The target is nicotinamide-nucleotide amidase from Betaproteobacteria.

Target sequence: MTAVPGSSAWYERGYITYSNAAKREMLGVQQATLDRYGAVSPQTAQEMAIGALNRSHAQISVSITGIAGPDGGTATKPVGMVCFAWAAQDDLVQQETRYFTGDREAVRRQAVATALQGILRILDNATAVA

Starting binder sequence: SEEEAERRIFEASRRRAREVIEELRSGGSRSELEKARRVMRFLFELWKAVLLGGEPSLTPRAKTRLFVRAAREFLRAYLRLMEEEARQ

Co-folded model of the target and the binder:
């Protein structure tokens, strides 16, 4: 199953965790990144997306790490903060940080929409590379 | 012809995409993550059907173009569905 192309392996496996050990062991996120920037950060999201791409042989990957609430926020990382990264073949990496409003389900819905919009953006650019 | 094969495969992809959108619309008990997983599984199924399907009339470039067209249309339809559900 893990040899199957595409970015769906990350979502289908449920790598959305608060556990730093899982991020390191499953996706190859470096301990220094987690120590310096935290699990919810652009840097961690980027390493998650690259790790998912490399481990799955996928053509496109997306990572989402964030704080949907109602708990878990801090002064510098409030509830609603979500970091995204997209990785694709040929060293394409994009990242985005958003601050969503609403309850936990609204934050998750907006995060899913943002992740899919990023995949669409990469697909739109694929004909320019080919 | 390549044009005929591309048209045929694209229309088949559109029919399948519409079926998946209706499945997601009627599956109101699914969580947002479960729906997202179904979306990603369809994109993978589409990728396999188009790029690995062995259609001799299509070049790899034409297969890529076909996949991108079908995937874009599907994702836009799903994002519209999400927007509609958020307004309810």
């Amino acid at each position: 199953m893990t040899a199957v192309p595409g970015s769906s392996a990350w979502y289908e496996r449920g790598y959305i965790t608060y556990s730093n050990a899982a991020k390191r062991e499953m996706l190859g996120v470096q301990q220094a990144t987690l120590d310096r920037y935290g699990a919810v950060s652009p840097q961690t999201a980027q390493e998650m997306a690259i790790g998912a791409l490399n481990r799955s042989h996928a053509q496109i990957s997306v990572s989402i790490t964030g704080i949907a609430g109602p708990d878990g926020g801090t002064a510098t990382k409030p509830v609603g903060m979500v970091c995204f990264a997209w990785a694709a073949q040929d060293d394409l990496v994009q990242q985005e940080t958003r601050y969503f409003t609403g309850d936990r389900e609204a934050v998750r819905r907006q995060a899913v929409a943002t992740a899919l919009q990023g995949i669409l953006r990469i697909l739109d650019n694929a004909t320019a590379v080919a | 012809s390549e044009e005929e094969a591309e048209r045929r495969i694209f229309e088949a992809s559109r029919r399948r995409a519409r079926e998946v959108i209706e499945e997601l619309r009627s599956g109101g008990s699914r969580s947002e993550l479960e729906k997202a997983r179904r979306v990603m599984r369809f994109l993978f199924e589409l990728w396999k059907a188009v790029l690995l399907g062995g259609e001799p009339s299509l070049t790899p470039r034409a297969k890529t173009r076909l996949f991108v067209r079908a995937a874009r249309e599907f994702l836009r339809a799903y994002l519209r569905l999400m927007e509609e559900e958020a307004r309810q």

Every structure and outcome here is a computed prediction; nothing has been measured.

Is the binder worse after T59S and R72M than the starting design?

Yes, it is predicted to bind worse. Binder R72, on helix 3, lies against target L120 and forms a salt bridge with target D124, which uncharged methionine cannot do. Binder T59 is a loop residue without lasting target contact. The variant cannot be placed reliably, so the missing charge is only a suspect. The starting design remains the current lead.

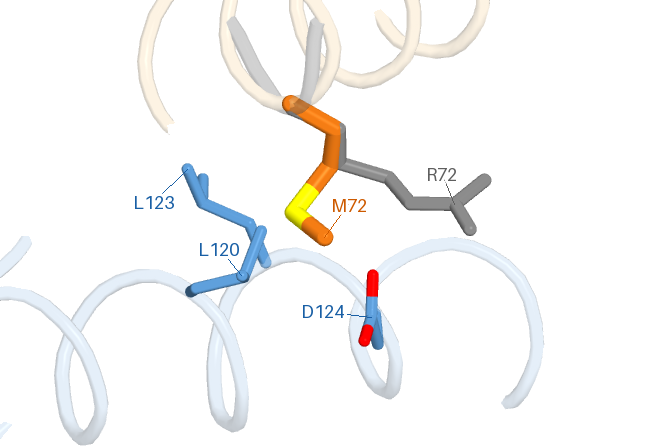
R72M laid onto the earlier pose, with the old side chain gray, the new one orange and target L120, L123 and D124 blue. Only one of the repeated predictions is pictured each time, with dashes for its possible hydrogen bonds; the discussion ignores those that don't recur across predictions.

Do F44L and V68R together compromise recognition of the target?

Yes, predicted recognition suffers. Binder F44, on helix 2, has no persistent partner, while binder V68 rests on target L123. A charged arginine may suit that nonpolar neighbor poorly, but the variant's pose is uncertain and the substitutions cannot be judged separately. Both are dropped.

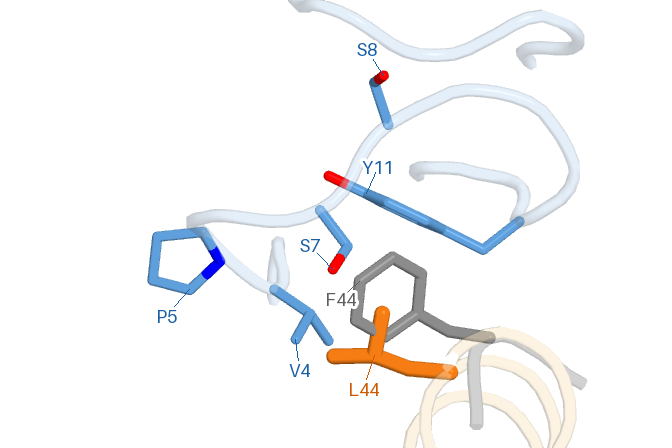
F44L with target V4, P5, S7, S8 and Y11.

Does V68L alone enhance binding to the target?

No, it reduces predicted binding. Leucine keeps the nonpolar character of the valine that meets target L123, but is longer and branches differently. No dependable pose emerges to explain the setback in this background, and valine stays.

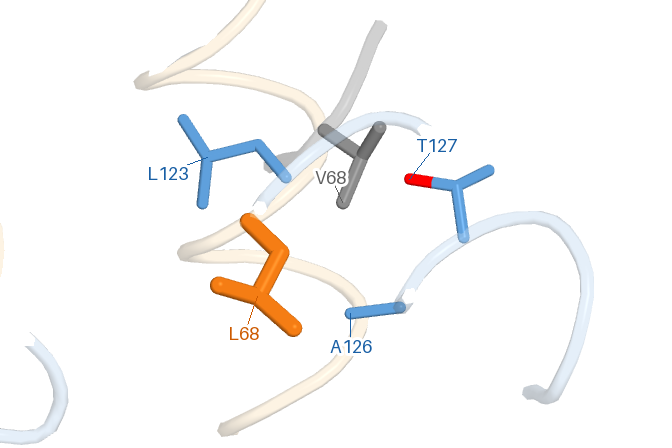
V68L with target L123, A126 and T127.

Would A86Q boost the binder's affinity?

No, computed affinity stays about level. Alanine and glutamine alike only graze target R109 from the end of binder helix 3. The binder moves and its L33 leaves target I16, at no evident net cost. The substitution is not kept.

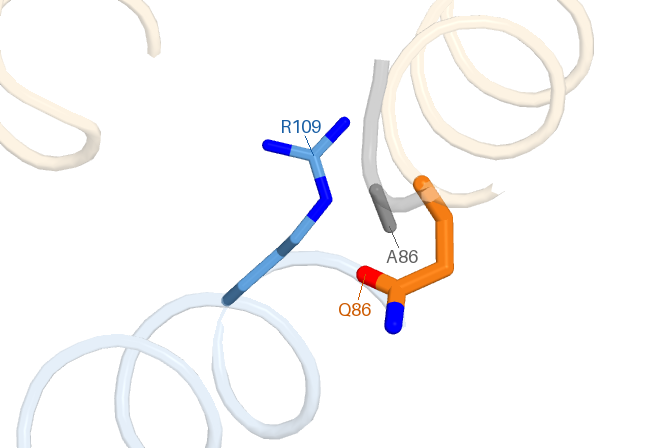
A86Q with target R109.

Is the binder worse after F44G than the current lead?

No, it is predicted to bind far better. Neither phenylalanine nor glycine holds a steady contact with the target here, so the effect appears indirect. Elsewhere, binder L75 gains contact with target I119, while binder L33 loses target I16. Removing the phenylalanine may let the helices settle more favorably. This variant becomes the current lead.

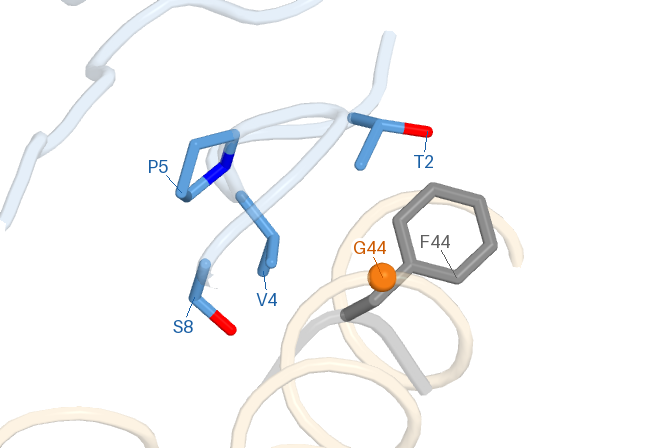
F44G with target T2, V4, P5 and S8.

Do L52I and V68F compromise recognition?

Yes, modelled recognition is poorer. Binder position 52 goes from no regular contact to brushing target S7. At binder position 68, phenylalanine keeps target L123 but trades T127 for A126. The pose changes, and binder M40 picks up target Y11. These contacts do not show which substitution is responsible, and neither is kept.

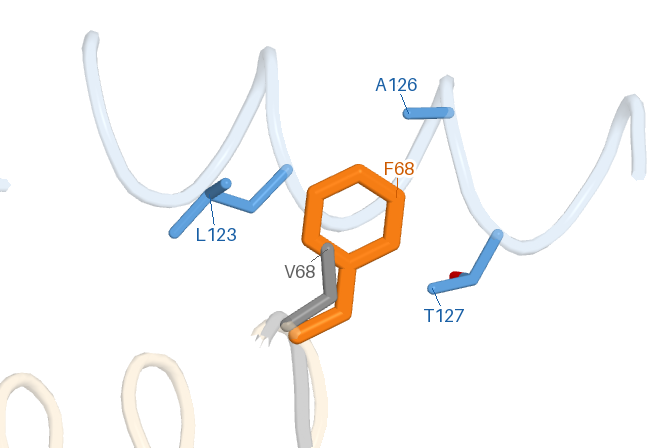
V68F with target L123, A126 and T127.

Does the M82S variant enhance binding?

No, binding is expected to weaken. Binder M82, on helix 3, spans target R109, V112 and A113. Serine hydrogen-bonds to R109 but reaches neither nonpolar residue. As the binder shifts, its K35 nears the like charge of target R109, and its L75 and R76 lose target I119 and L120, respectively. The new bonds apparently cannot replace methionine's fit, so M82 stays.

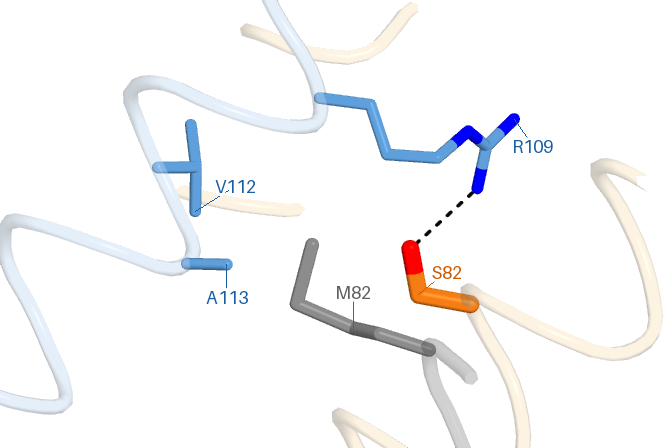
M82S with target R109, V112 and A113.

Is it true that E32F would raise affinity?

No, predicted affinity goes down. Binder E32, on helix 2, forms a salt bridge with target R109. Phenylalanine spreads across target E105, R108, R109 and V112, but offers the charged groups no polar partner, which may explain why broader contact does not pay. Binder L75 also loses target I119. The current lead stands.

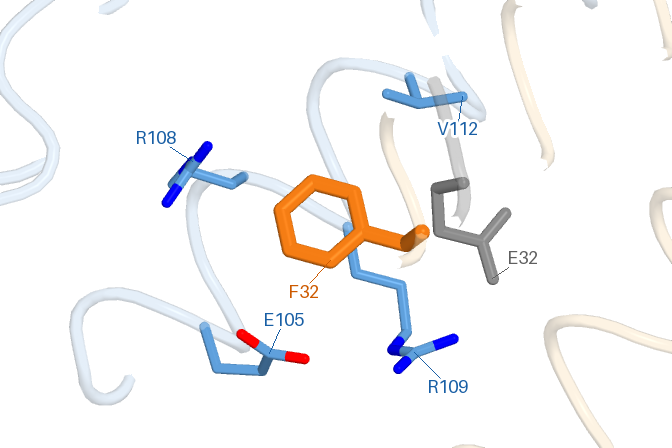
E32F with target E105, R108, R109 and V112.

Does R72Y make a worse binder than the current lead?

Yes, it is predicted to bind far worse. Binder R72 lays its long chain along target L120 and L123 and pairs its charge with target D124. A rigid, neutral tyrosine probably cannot do both jobs, though there is no trustworthy pose to inspect. Arginine is retained.

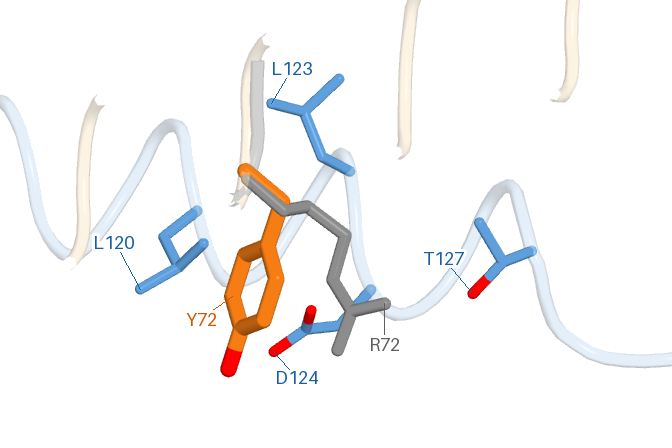
R72Y laid onto the earlier pose, with target L120, L123, D124 and T127.

Do E32L and R72N impair recognition of the target?

Yes, predicted recognition is impaired. Binder L32 touches target R108, R109 and V112 but cannot form glutamate's salt bridge. Binder N72 keeps target L120, loses L123 and holds D124 by a hydrogen bond in place of a salt bridge. The pose moves, parting binder A36 from target V112 and binder L75 from target I119. Either substitution could be responsible, and both are discarded.

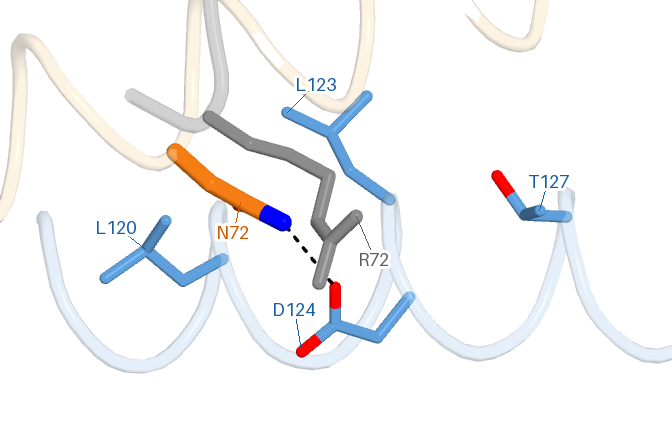
R72N with target L120, L123, D124 and T127.

Does V39M strengthen binding?

No, it greatly reduces computed binding. Both side chains reach target L116 from binder helix 2, but with methionine the binder repositions, and its M40 and L75 both lose target I119. The longer side chain may push its neighbors away from this nonpolar patch. Valine stays.

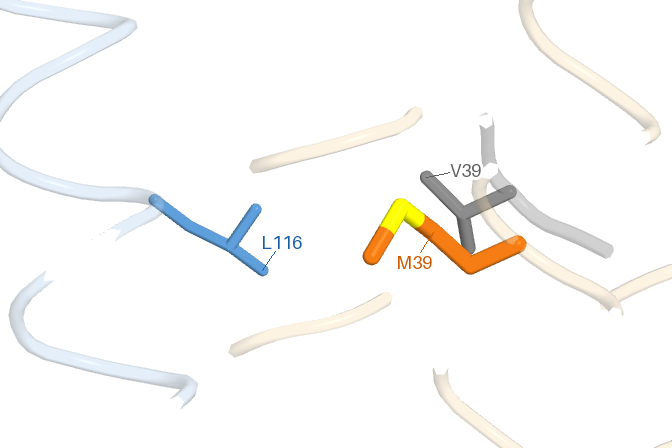
V39M with target L116.

Would M82Y boost affinity for the target?

No, predicted affinity falls sharply. Flexible methionine fits against target R109, V112 and A113, whereas the tyrosine variant finds no convincing placement. Taken with the serine trial, this suggests that the site needs nonpolar reach without a broad, stiff ring. The current lead is unchanged.

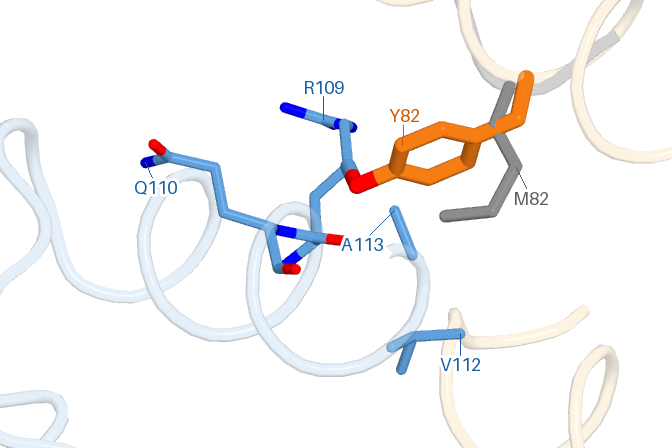
M82Y with target R109, Q110, V112 and A113.

Is the binder worse after L33F than the current lead?

No, it is modelled to bind better. Binder L33, on helix 2, only skims target R108. In an adjusted pose, phenylalanine sits against both R108 and V112 of the target. An aromatic face can lie along an arginine while covering a nearby valine, a plausible source of the gain. L33F joins F44G in the current lead.

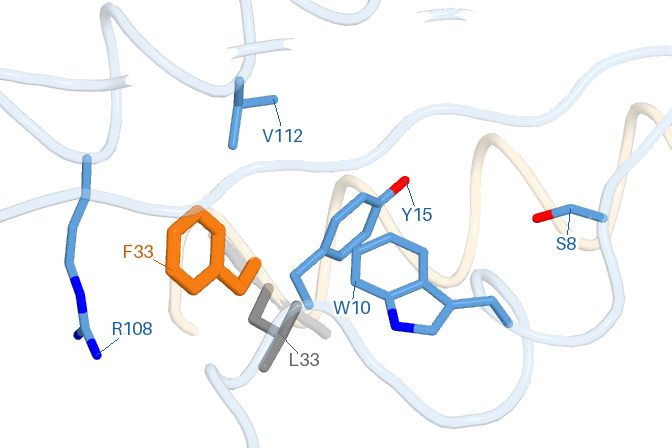
L33F with target S8, W10, Y15, R108 and V112.

Does L75R compromise recognition?

Yes, predicted recognition is severely compromised. Binder L75, on helix 3, nestles against target I119 and L120. Arginine would bring a charge into these nonpolar surroundings, which is probably costly, although the variant's pose is unresolved. Leucine is kept.

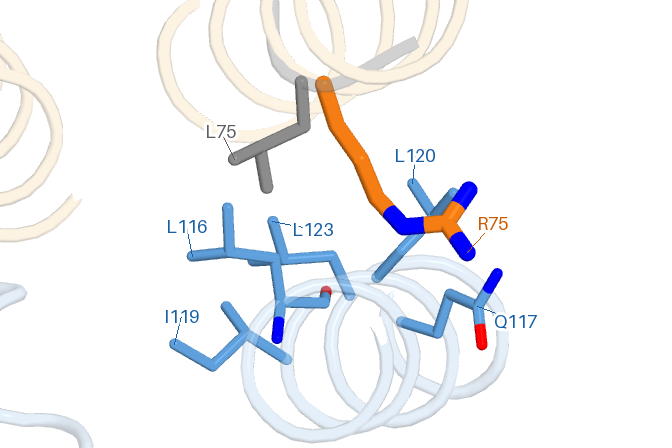
L75R laid onto the earlier pose, with target L116, Q117, I119, L120 and L123.

Does the A36V variant enhance binding?

No, binding is predicted to be much weaker. Valine meets target V112 from binder helix 2, as alanine does, but binder V39, a turn along, loses target L116. There may be room here for little more than a methyl group. Alanine stays.

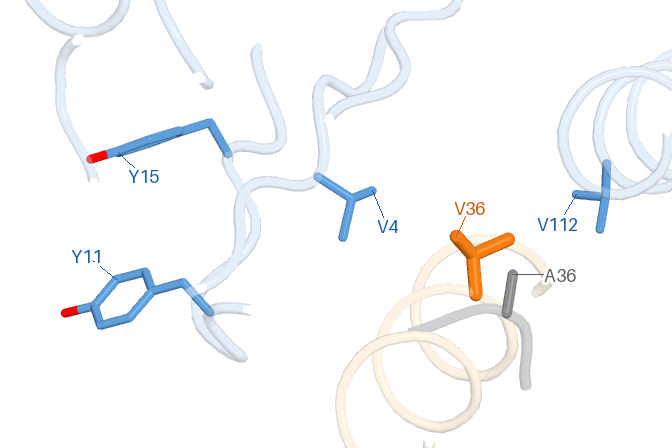
A36V with target V4, Y11, Y15 and V112.

Is it true that E32H and V68L together would raise affinity?

Yes, predicted affinity goes up. Binder H32 gives up the salt bridge to target R109, but covers target E105, R108, R109 and V112 and hydrogen-bonds to E105, which a phenylalanine side chain cannot do. Binder L68 adds target A126 to L123 and T127, and in the shifted pose binder R72 also reaches T127. V68L alone fares worse in the starting design, and neither substitution is isolated in this background, so the credit belongs to the pair. Both enter the current lead.

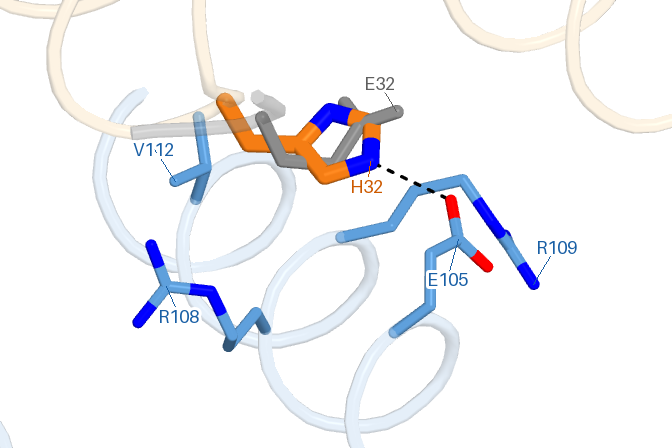
E32H with target E105, R108, R109 and V112.

Does G44H leave the binder worse than the current lead?

No, it is expected to bind about the same. Glycine has no stable target contact, and histidine only brushes target H57. Since a ring is tolerated here, the earlier gain from F44G is hard to attribute to small size alone. The current lead keeps glycine.

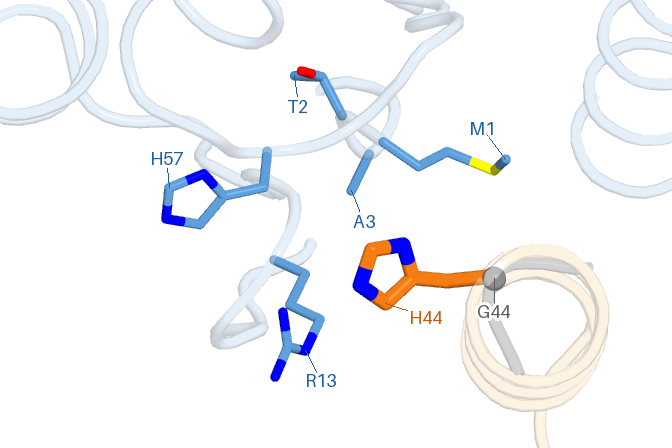
G44H with target M1, T2, A3, R13 and H57.

Does A71V compromise recognition of the target?

Yes, computed recognition is far poorer. Either residue makes only glancing contact with target L123 from binder helix 3, but valine changes the pose. Binder F33 gains target I16 and binder W47 gains target W10, while binder H32, L68 and R72 lose target V112, A126 and L123, respectively. The added bulk may disturb how the helices sit. The substitution is dropped.

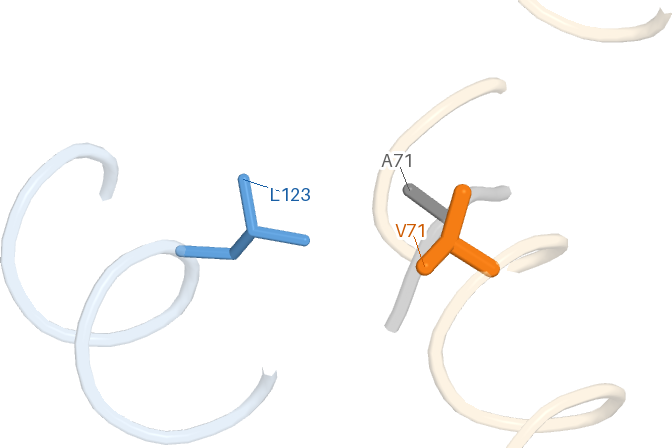
A71V with target L123.

The best design overall carries E32H, L33F, F44G and V68L, and is predicted to bind far better than the starting design.

Final binder sequence: SEEEAERRIFEASRRRAREVIEELRSGGSRSHFEKARRVMRFLGELWKAVLLGGEPSLTPRAKTRLFLRAAREFLRAYLRLMEEEARQ

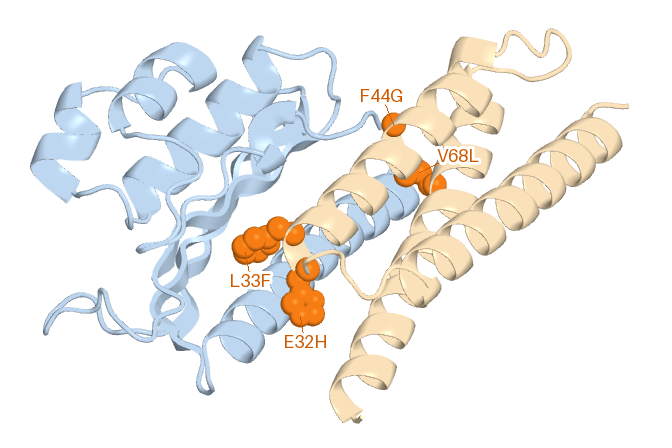
The final complex, with the target pale blue, the binder pale orange and the side chains that differ from the start as orange spheres.

What does this target want from a binder?

The predictions favor a closely fitted nonpolar face along the target helix that runs through V112, L116, I119, L120 and L123. Binder A36, V39 and M40 supply it from helix 2, and L75, Y78, L79 and M82 from helix 3. Among the residues tried, they prefer alanine at binder positions 36 and 71, compact valine at 39, leucine at 75 and flexible methionine at 82.

Toward the ends of that face, they favor side chains that combine packing with polar pairing. Binder R72 lies along target L120 and L123 and, like binder R76, forms a salt bridge with target D124. Binder H32 hydrogen-bonds to target E105, though its benefit is seen only together with leucine at binder position 68. An aromatic ring at binder position 33 suits target W10, R108 and V112. At binder position 44, glycine does much better than phenylalanine, and histidine serves about as well as glycine.

The predictions disfavor enlarging binder positions 36, 39 or 71, putting arginine at 75, replacing arginine at 72, and using serine or tyrosine at 82. Broader contact alone is not enough, as phenylalanine at binder position 32 suggests, and a substitution that keeps its own contact can still cost its neighbors theirs.